Student: The target is a Bet v I/major latex protein domain-containing protein from the PACMAD clade of grasses. Its site spans helices, strands and loops.

The target sequence is: MHSIDPFTGNPSQPPTATVESAKMKASKSHELVTDVTASELWKIYSTLRLEELARQLLPQVLQKLTVICGDGGVGTVIQVTVLTPGNSNPVTYKQEFVKIDNKNYIRELTPIEGDFLNLGFTKYVTRFEIIRKGPKSLLIKSSVVYEFDDGRPELEAAASTTPLALAARAIVKYVKEQKATETSS

The starting minibinder, 63 residues long, is: SLKAAIKFVQKLDAKYAKYIEELGDTDDLDLEDLEDDPELLFFVLAFLFGFQAGIKYIAKNLN

Folding the sequences together gives this model.
């Protein structure tokens, strides 16, 4: 129970609300044009298949993927353990799936608990979106939406879509290779 | 330090953003080529699934 209002017994509380008001709010995005179908991509992007594919392709780095709760839908929490090259201290973190929109092909996830909040971001949302552009043309749009205290401008550089762009290309290549394998078996 | 780690990540980000631009519309990204670059592998996985942990880890281990 914390019932003390800042005003009632604390003469050291002049109006200093200006100290707590300044936040940097921004986003970055990357778009990849491709001719694989929205259905093929959405099967991967909307489910735990995305995370499992990363584990299959890079097992020497992604050591453990655990579903803490949920079945891959909204509210699912995963825990990921990554070993870094040249150092054997594993890093673990949790992410929550906060939006899955099957009609508009939007998936959003955010870190919860762990070092991300200690780094200084007050918001960090990763968003994937598939946008039809024409009969055989679609965009994979990968975005980060973030907020941090504007006294910490160095955090801007920690927000990046470059890894998401690399992942999008790898997923497209994987889908194309899977289709070629299916036709030759 | 944290500032040093962020600067290092900026450098990796610029390097691989340029690499992506050089690939253009081609499908010649080869995951096997990426396996020989442990900084790139770490960068992709850490930032795809929880990159803030990667930043703090790099900050601890850069000096």

How should I read the comparisons?

Tutor: All structures and binding outcomes here are computed, and none is measured. Each mutant is compared with the baseline, the best design so far. Swaps are always in the binder.

Student: Take valine in place of Leu34, a helix 2 residue with no steady target contact. Does this mutant still hold on as well as before?

Tutor: Yes, about as well, by prediction. Valine only grazes target Leu58, which probably adds little. The baseline stays.

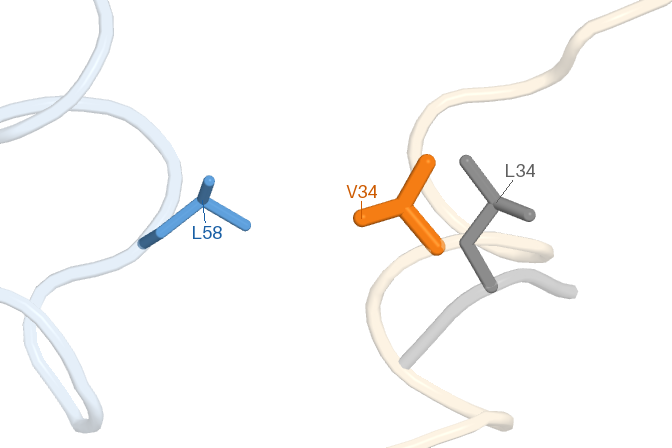
Valine in place of Leu34 near target Leu58, with the old side chain gray, the new one orange and target residues blue. Only one of the repeated predictions is pictured each time, with dashes for its possible hydrogen bonds; the description keeps to bonds found in a majority of the models.

Student: In helix 4, Tyr57 hydrogen-bonds to target Thr84 and Asn87 and rests against them and Val91. With lysine in its place, does the mutant retain less affinity?

Tutor: No, predicted affinity is about the same, and the baseline stands. Lysine keeps the Val91 contact without the hydrogen bonds, suggesting that those bonds contribute little.

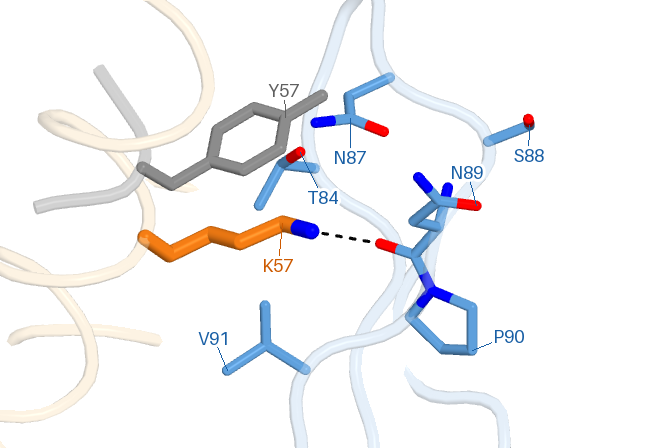
Lysine in place of Tyr57, near target Thr84, Asn87 and Val91.

Student: Is leucine in place of that same Tyr57 worth pursuing?

Tutor: Not for binding, which is predicted to be essentially unchanged, so tyrosine stays. Leucine lies against target Thr84 and Val91, a patch that seems to accept quite different side chains.

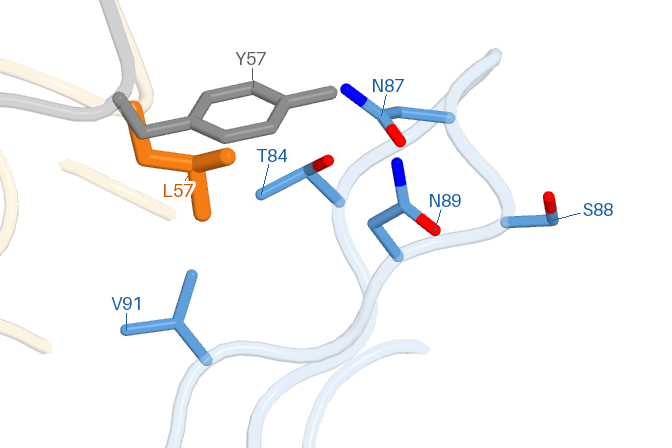
Leucine in place of Tyr57, beside target Thr84, Asn87 and Val91.

Student: Consider glutamate in place of Thr26, whose loop backbone hydrogen-bonds to target Arg169, with glycine in place of Leu45, which meets target Leu58, Val61 and Leu62 from helix 3. I need a binder at least as good as the baseline. Does this clear that bar?

Tutor: Yes, it is predicted to surpass it, and becomes the baseline. Glu26 lies against target Leu32, Thr34 and Val172, hydrogen-bonds to Thr34 and forms a salt bridge with Lys176, though the like-charged Asp35 is close. Gly45 makes only light contact. The new polar bonds may help, or glycine may relieve crowding, but neither swap is isolated.

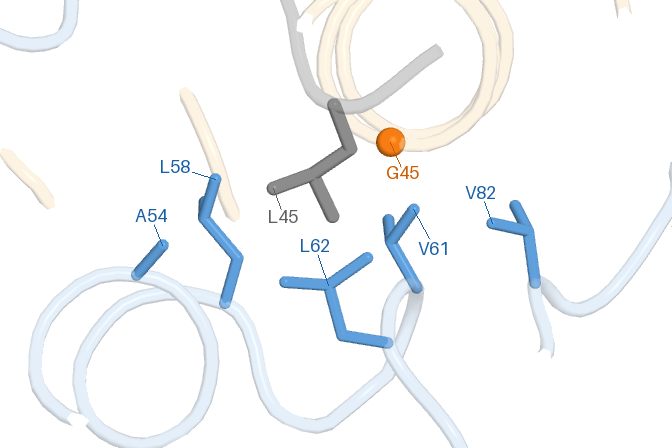
Glycine in place of Leu45, among target Leu58, Val61, Leu62 and Val82.

Student: Suppose alanine goes in place of that Glu26, and aspartate in place of Phe42, which leans on target Thr84 and Pro85 from helix 3. Would the binder hold more firmly?

Tutor: No, far less firmly in the model, so neither is kept. No reliable bound arrangement emerges. Losing the salt bridge and exchanging an aromatic contact for a charge could both hurt.

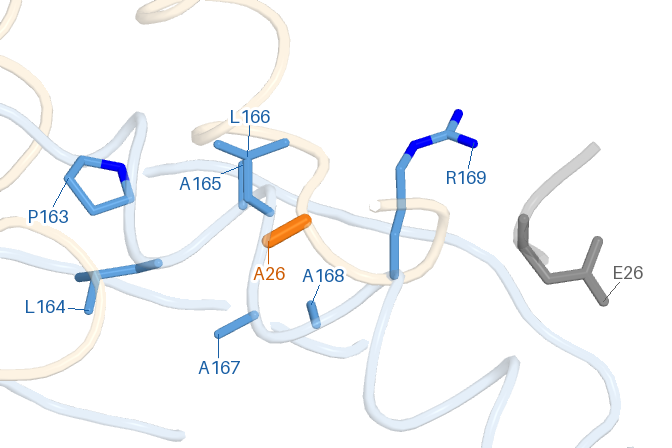
Alanine in place of Glu26, overlaid on the baseline pose, with target Pro163 through Arg169.

Student: In helix 1, Ile6 touches target Ala157 and Ala158, and Leu23 touches target Arg169. With tryptophan in place of Ile6, and aspartate in place of both Leu23 and the salt-bridging Glu26, does the binder hold on as well?

Tutor: No, it is expected to hold far less well, and is set aside. Its placement is uncertain. Tryptophan may be too bulky, and the short aspartates may miss the old contacts.

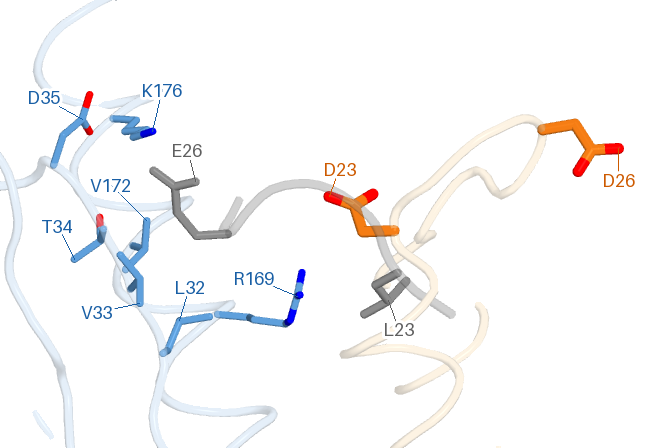
Aspartate in place of Glu26 and Leu23, overlaid on the baseline pose near target Thr34, Arg169 and Lys176.

Student: What about glutamate in place of Lys56 and proline in place of Tyr57? The lysine skims target Asp115 and Asn118, while the tyrosine now meets target Thr84, Pro85 and Val91 and hydrogen-bonds to Ser88. Is less affinity retained?

Tutor: No, computed affinity is about level, and the baseline stays. Glu56 brushes target Asn118, and Pro57 has no lasting contact. This end of helix 4 apparently carries little of the binding.

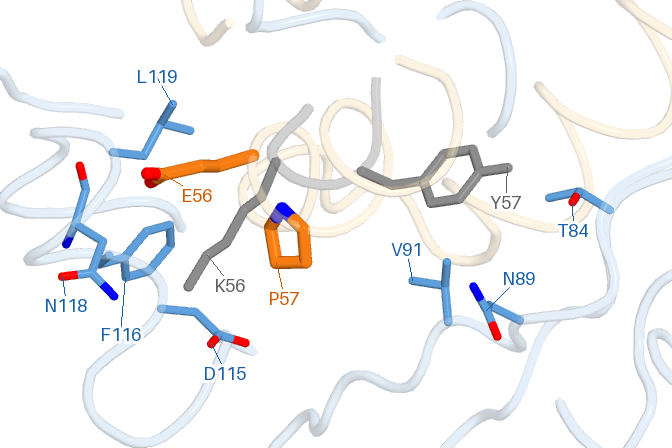
Proline in place of Tyr57 and glutamate in place of Lys56, near target Thr84, Val91, Asp115 and Asn118.

Student: Binder Phe42 and Tyr57 both touch target Thr84 and Pro85. Is alanine in place of Phe42, with leucine in place of Tyr57, worth pursuing?

Tutor: No, it is predicted to bind worse. Alanine loses steady contact, while leucine meets target Val82 and Thr84. Since that leucine alone is neutral on the starting design, the missing Phe42 ring is the likelier cause.

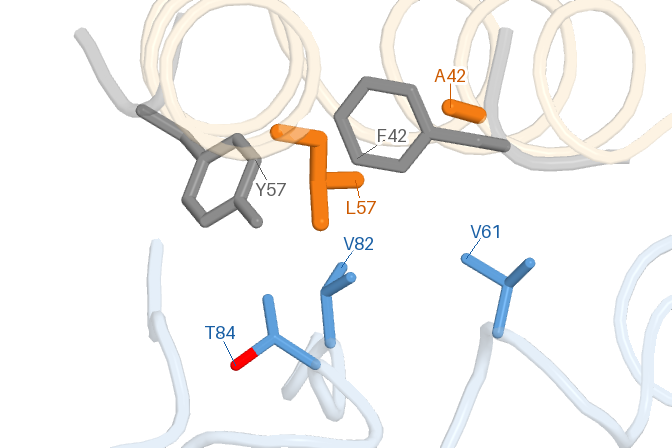
Leucine in place of Tyr57 and alanine in place of Phe42 near target Val61, Val82 and Thr84, with the old binder overlaid on the new pose.

Student: Binder loop residue Phe49 sits against target Leu50, Glu51, Tyr93 and Leu109, its backbone bonded to Gln95. Does aspartate in its place, with isoleucine in place of both Glu26 and Phe42, at least match the baseline?

Tutor: No, it falls far short in the prediction, with no dependable pose, and is dropped. A carboxylate in that largely hydrophobic pocket is probably costly, though the salt bridge and the Phe42 ring go too.

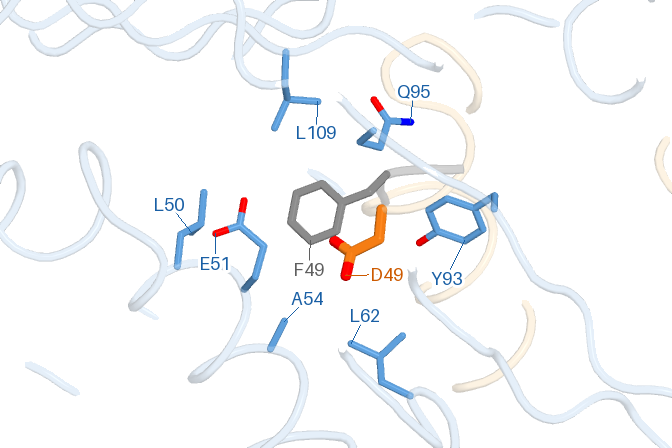
Aspartate in place of Phe49, overlaid on the baseline pose near target Leu50, Glu51, Tyr93 and Leu109.

Student: Asp27, in the binder's loop, lies against target Lys173 and Lys176, and Leu40 in helix 3 grazes target Leu166. Would leucine in place of Asp27 and valine in place of Leu40 give a firmer hold?

Tutor: No, the modelled hold is far weaker, with no trustworthy pose, so the baseline stands. The lysines may favor an acidic neighbor, and valine suits helices less well than leucine. Either could matter.

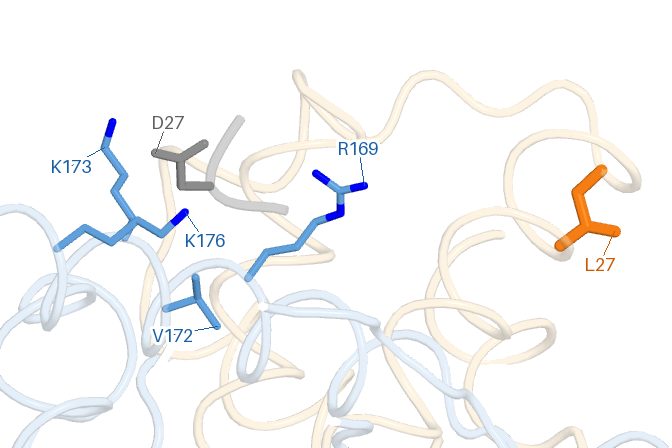
Leucine in place of Asp27, overlaid on the baseline pose near target Lys173 and Lys176.

Student: Phe51, early in helix 4, contacts target Ala158 and Ala159. With proline in its place, does the binder still hold on as well?

Tutor: Yes, and even better by prediction, making this the baseline. Pro51 nestles among target Leu119, Phe121, Tyr124 and Ala158. Its compact ring probably fits this hydrophobic hollow better, and proline is often comfortable at the start of a helix.

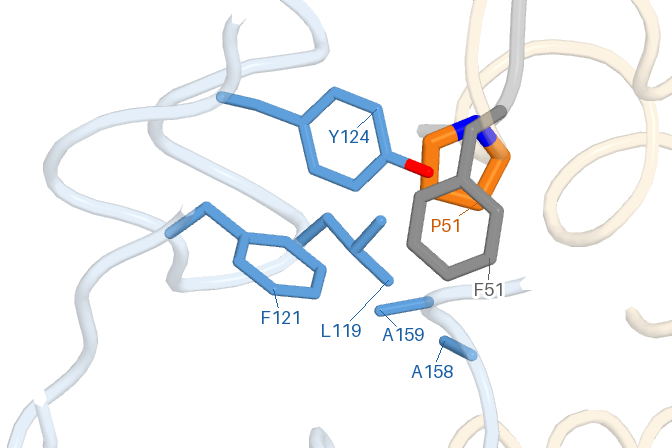
Proline in place of Phe51, among target Leu119, Phe121, Tyr124 and Ala158.

Student: In helix 1, Asp13 hydrogen-bonds to target Ser160 and Thr162, and Ile20 rests on target Thr162, Ala165 and Leu166. Does the mutant with leucine in place of Asp13 and asparagine in place of Ile20 retain less affinity?

Tutor: Yes, predicted affinity is lower, so it isn't kept. Leu13 touches target Ala158 and Ser160 without hydrogen bonding. Asn20 bonds to target His30 and Arg169 and still meets Leu166. These gains apparently fail to repay the lost bonds and nonpolar contact.

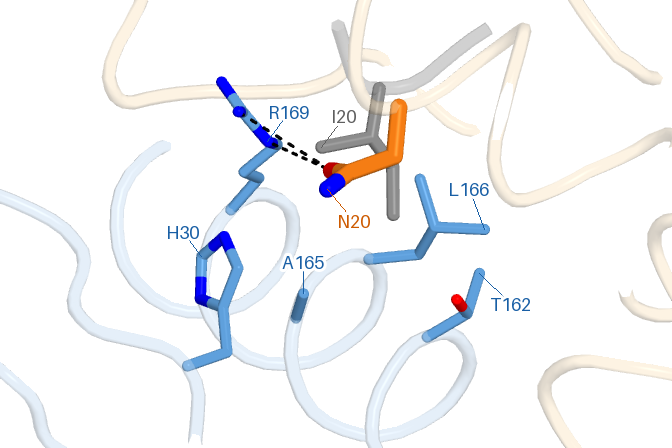
Asparagine in place of Ile20, near target His30, Thr162, Leu166 and Arg169.

Student: Is proline in place of that hydrogen-bonding Asp13 worth pursuing on its own?

Tutor: No, it is expected to bind far worse, and has no convincing pose. Proline cannot reproduce aspartate's bonds to the target hydroxyls, and in mid-helix it probably distorts the backbone too.

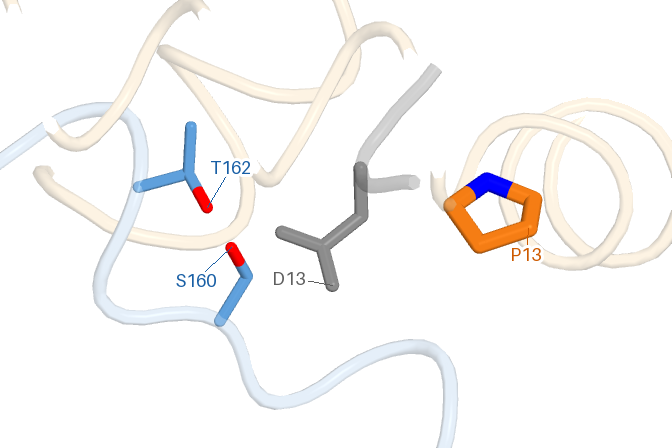
Proline in place of Asp13, overlaid on the baseline pose beside target Ser160 and Thr162.

Student: Take glutamate in place of Gln10 in helix 1, lysine in place of Asp28 in the loop, and valine in place of Leu34. Gln10 contacts target Ala157, while the others skim target Arg169 and Leu58, respectively. Does this clear the baseline's bar?

Tutor: Yes, it surpasses it in the prediction, and all three carry forward. The same contacts persist, with Val34 also brushing target Leu166, so they don't explain the gain. Valine alone is neutral on the starting design, and no single swap can be credited.

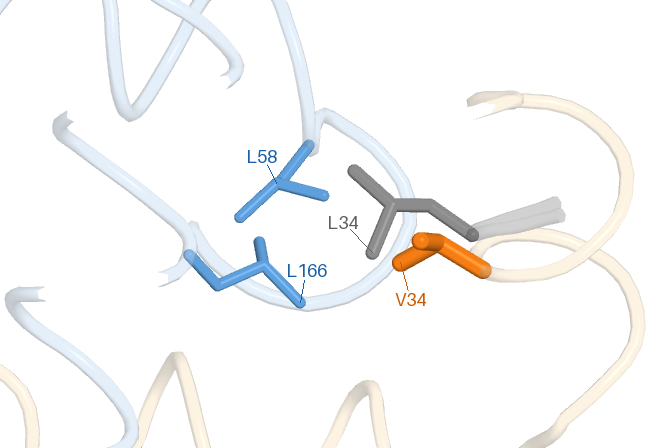
Valine in place of Leu34, near target Leu58 and Leu166.

Student: Binder Glu26 still pairs with target Lys176, and Pro51 fills its hydrophobic hollow. With threonine in place of Glu26 and glycine in place of Pro51, would the binder hold more firmly?

Tutor: No, far less firmly by prediction, so the baseline stays. Both make only backbone hydrogen bonds, Thr26 to target Arg169 and Gly51 to target Asp115. The lost salt bridge and the emptied hollow may each contribute.

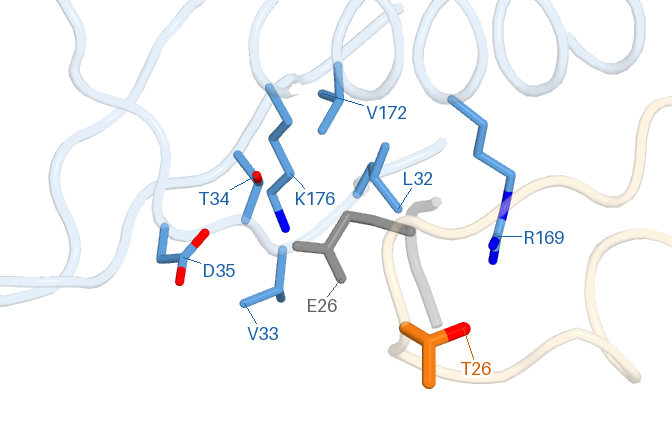
Threonine in place of Glu26, near target Leu32, Thr34, Arg169 and Lys176.

Student: Binder loop residue Leu29 rests on target Leu166, Arg169 and Ala170, its backbone bonded to Lys173. With glutamate in its place, leucine in place of the salt-bridging Glu26 and arginine in place of the pocket-filling Phe49, does the binder hold on as well?

Tutor: No, it is predicted to hold far less well, and cannot be placed reliably. Charges at largely nonpolar contacts, plus the missing salt bridge, are plausible causes. None is kept.

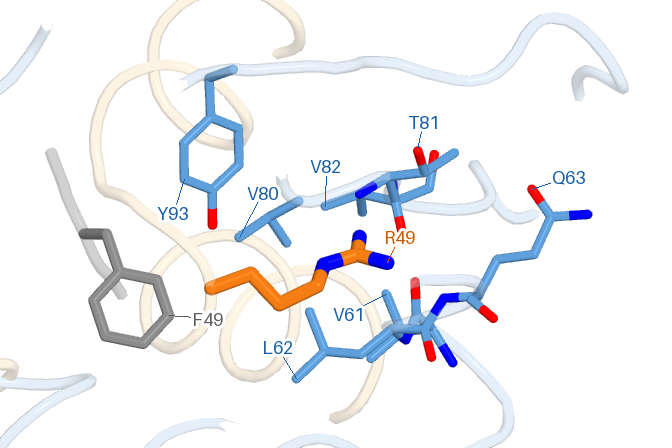
Arginine in place of Phe49, overlaid on the baseline pose near target Leu62, Val80, Val82 and Tyr93.

Student: Which design ranks best overall?

Tutor: The one carrying Glu10, Glu26, Lys28, Val34, Gly45 and Pro51. It is predicted to bind far better than the start, with a confidently modelled interface.

Its sequence is: SLKAAIKFVEKLDAKYAKYIEELGDEDKLDLEDVEDDPELLFFVGAFLFGPQAGIKYIAKNLN

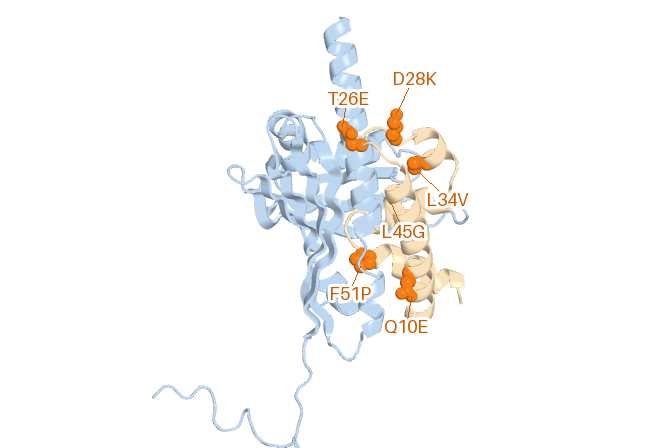
The final complex, with the target pale blue, the binder pale orange and side chains that differ from the start as orange spheres.

Student: So what does this target want from a binder?

Tutor: The predictions favor a compact proline at binder position 51, against target Leu119, Phe121 and Tyr124, and aspartate at 13, bonding to target Ser160 and Thr162. Both have support from single swaps.

Combined swaps suggest the rest: acidic Glu26 and Asp27 facing target Lys176, aromatic Phe42 on target Thr84 and Pro85, Phe49 beside target Tyr93 and Leu109, and nonpolar Ile20 and Leu29 along the target helix bearing Leu166. Binder position 45 can be as small as glycine, and 56 and 57 appear tolerant. The predictions argue against putting charges at the hydrophobic contacts, stripping the loop of Glu26 or Asp27, or placing proline in the middle of helix 1.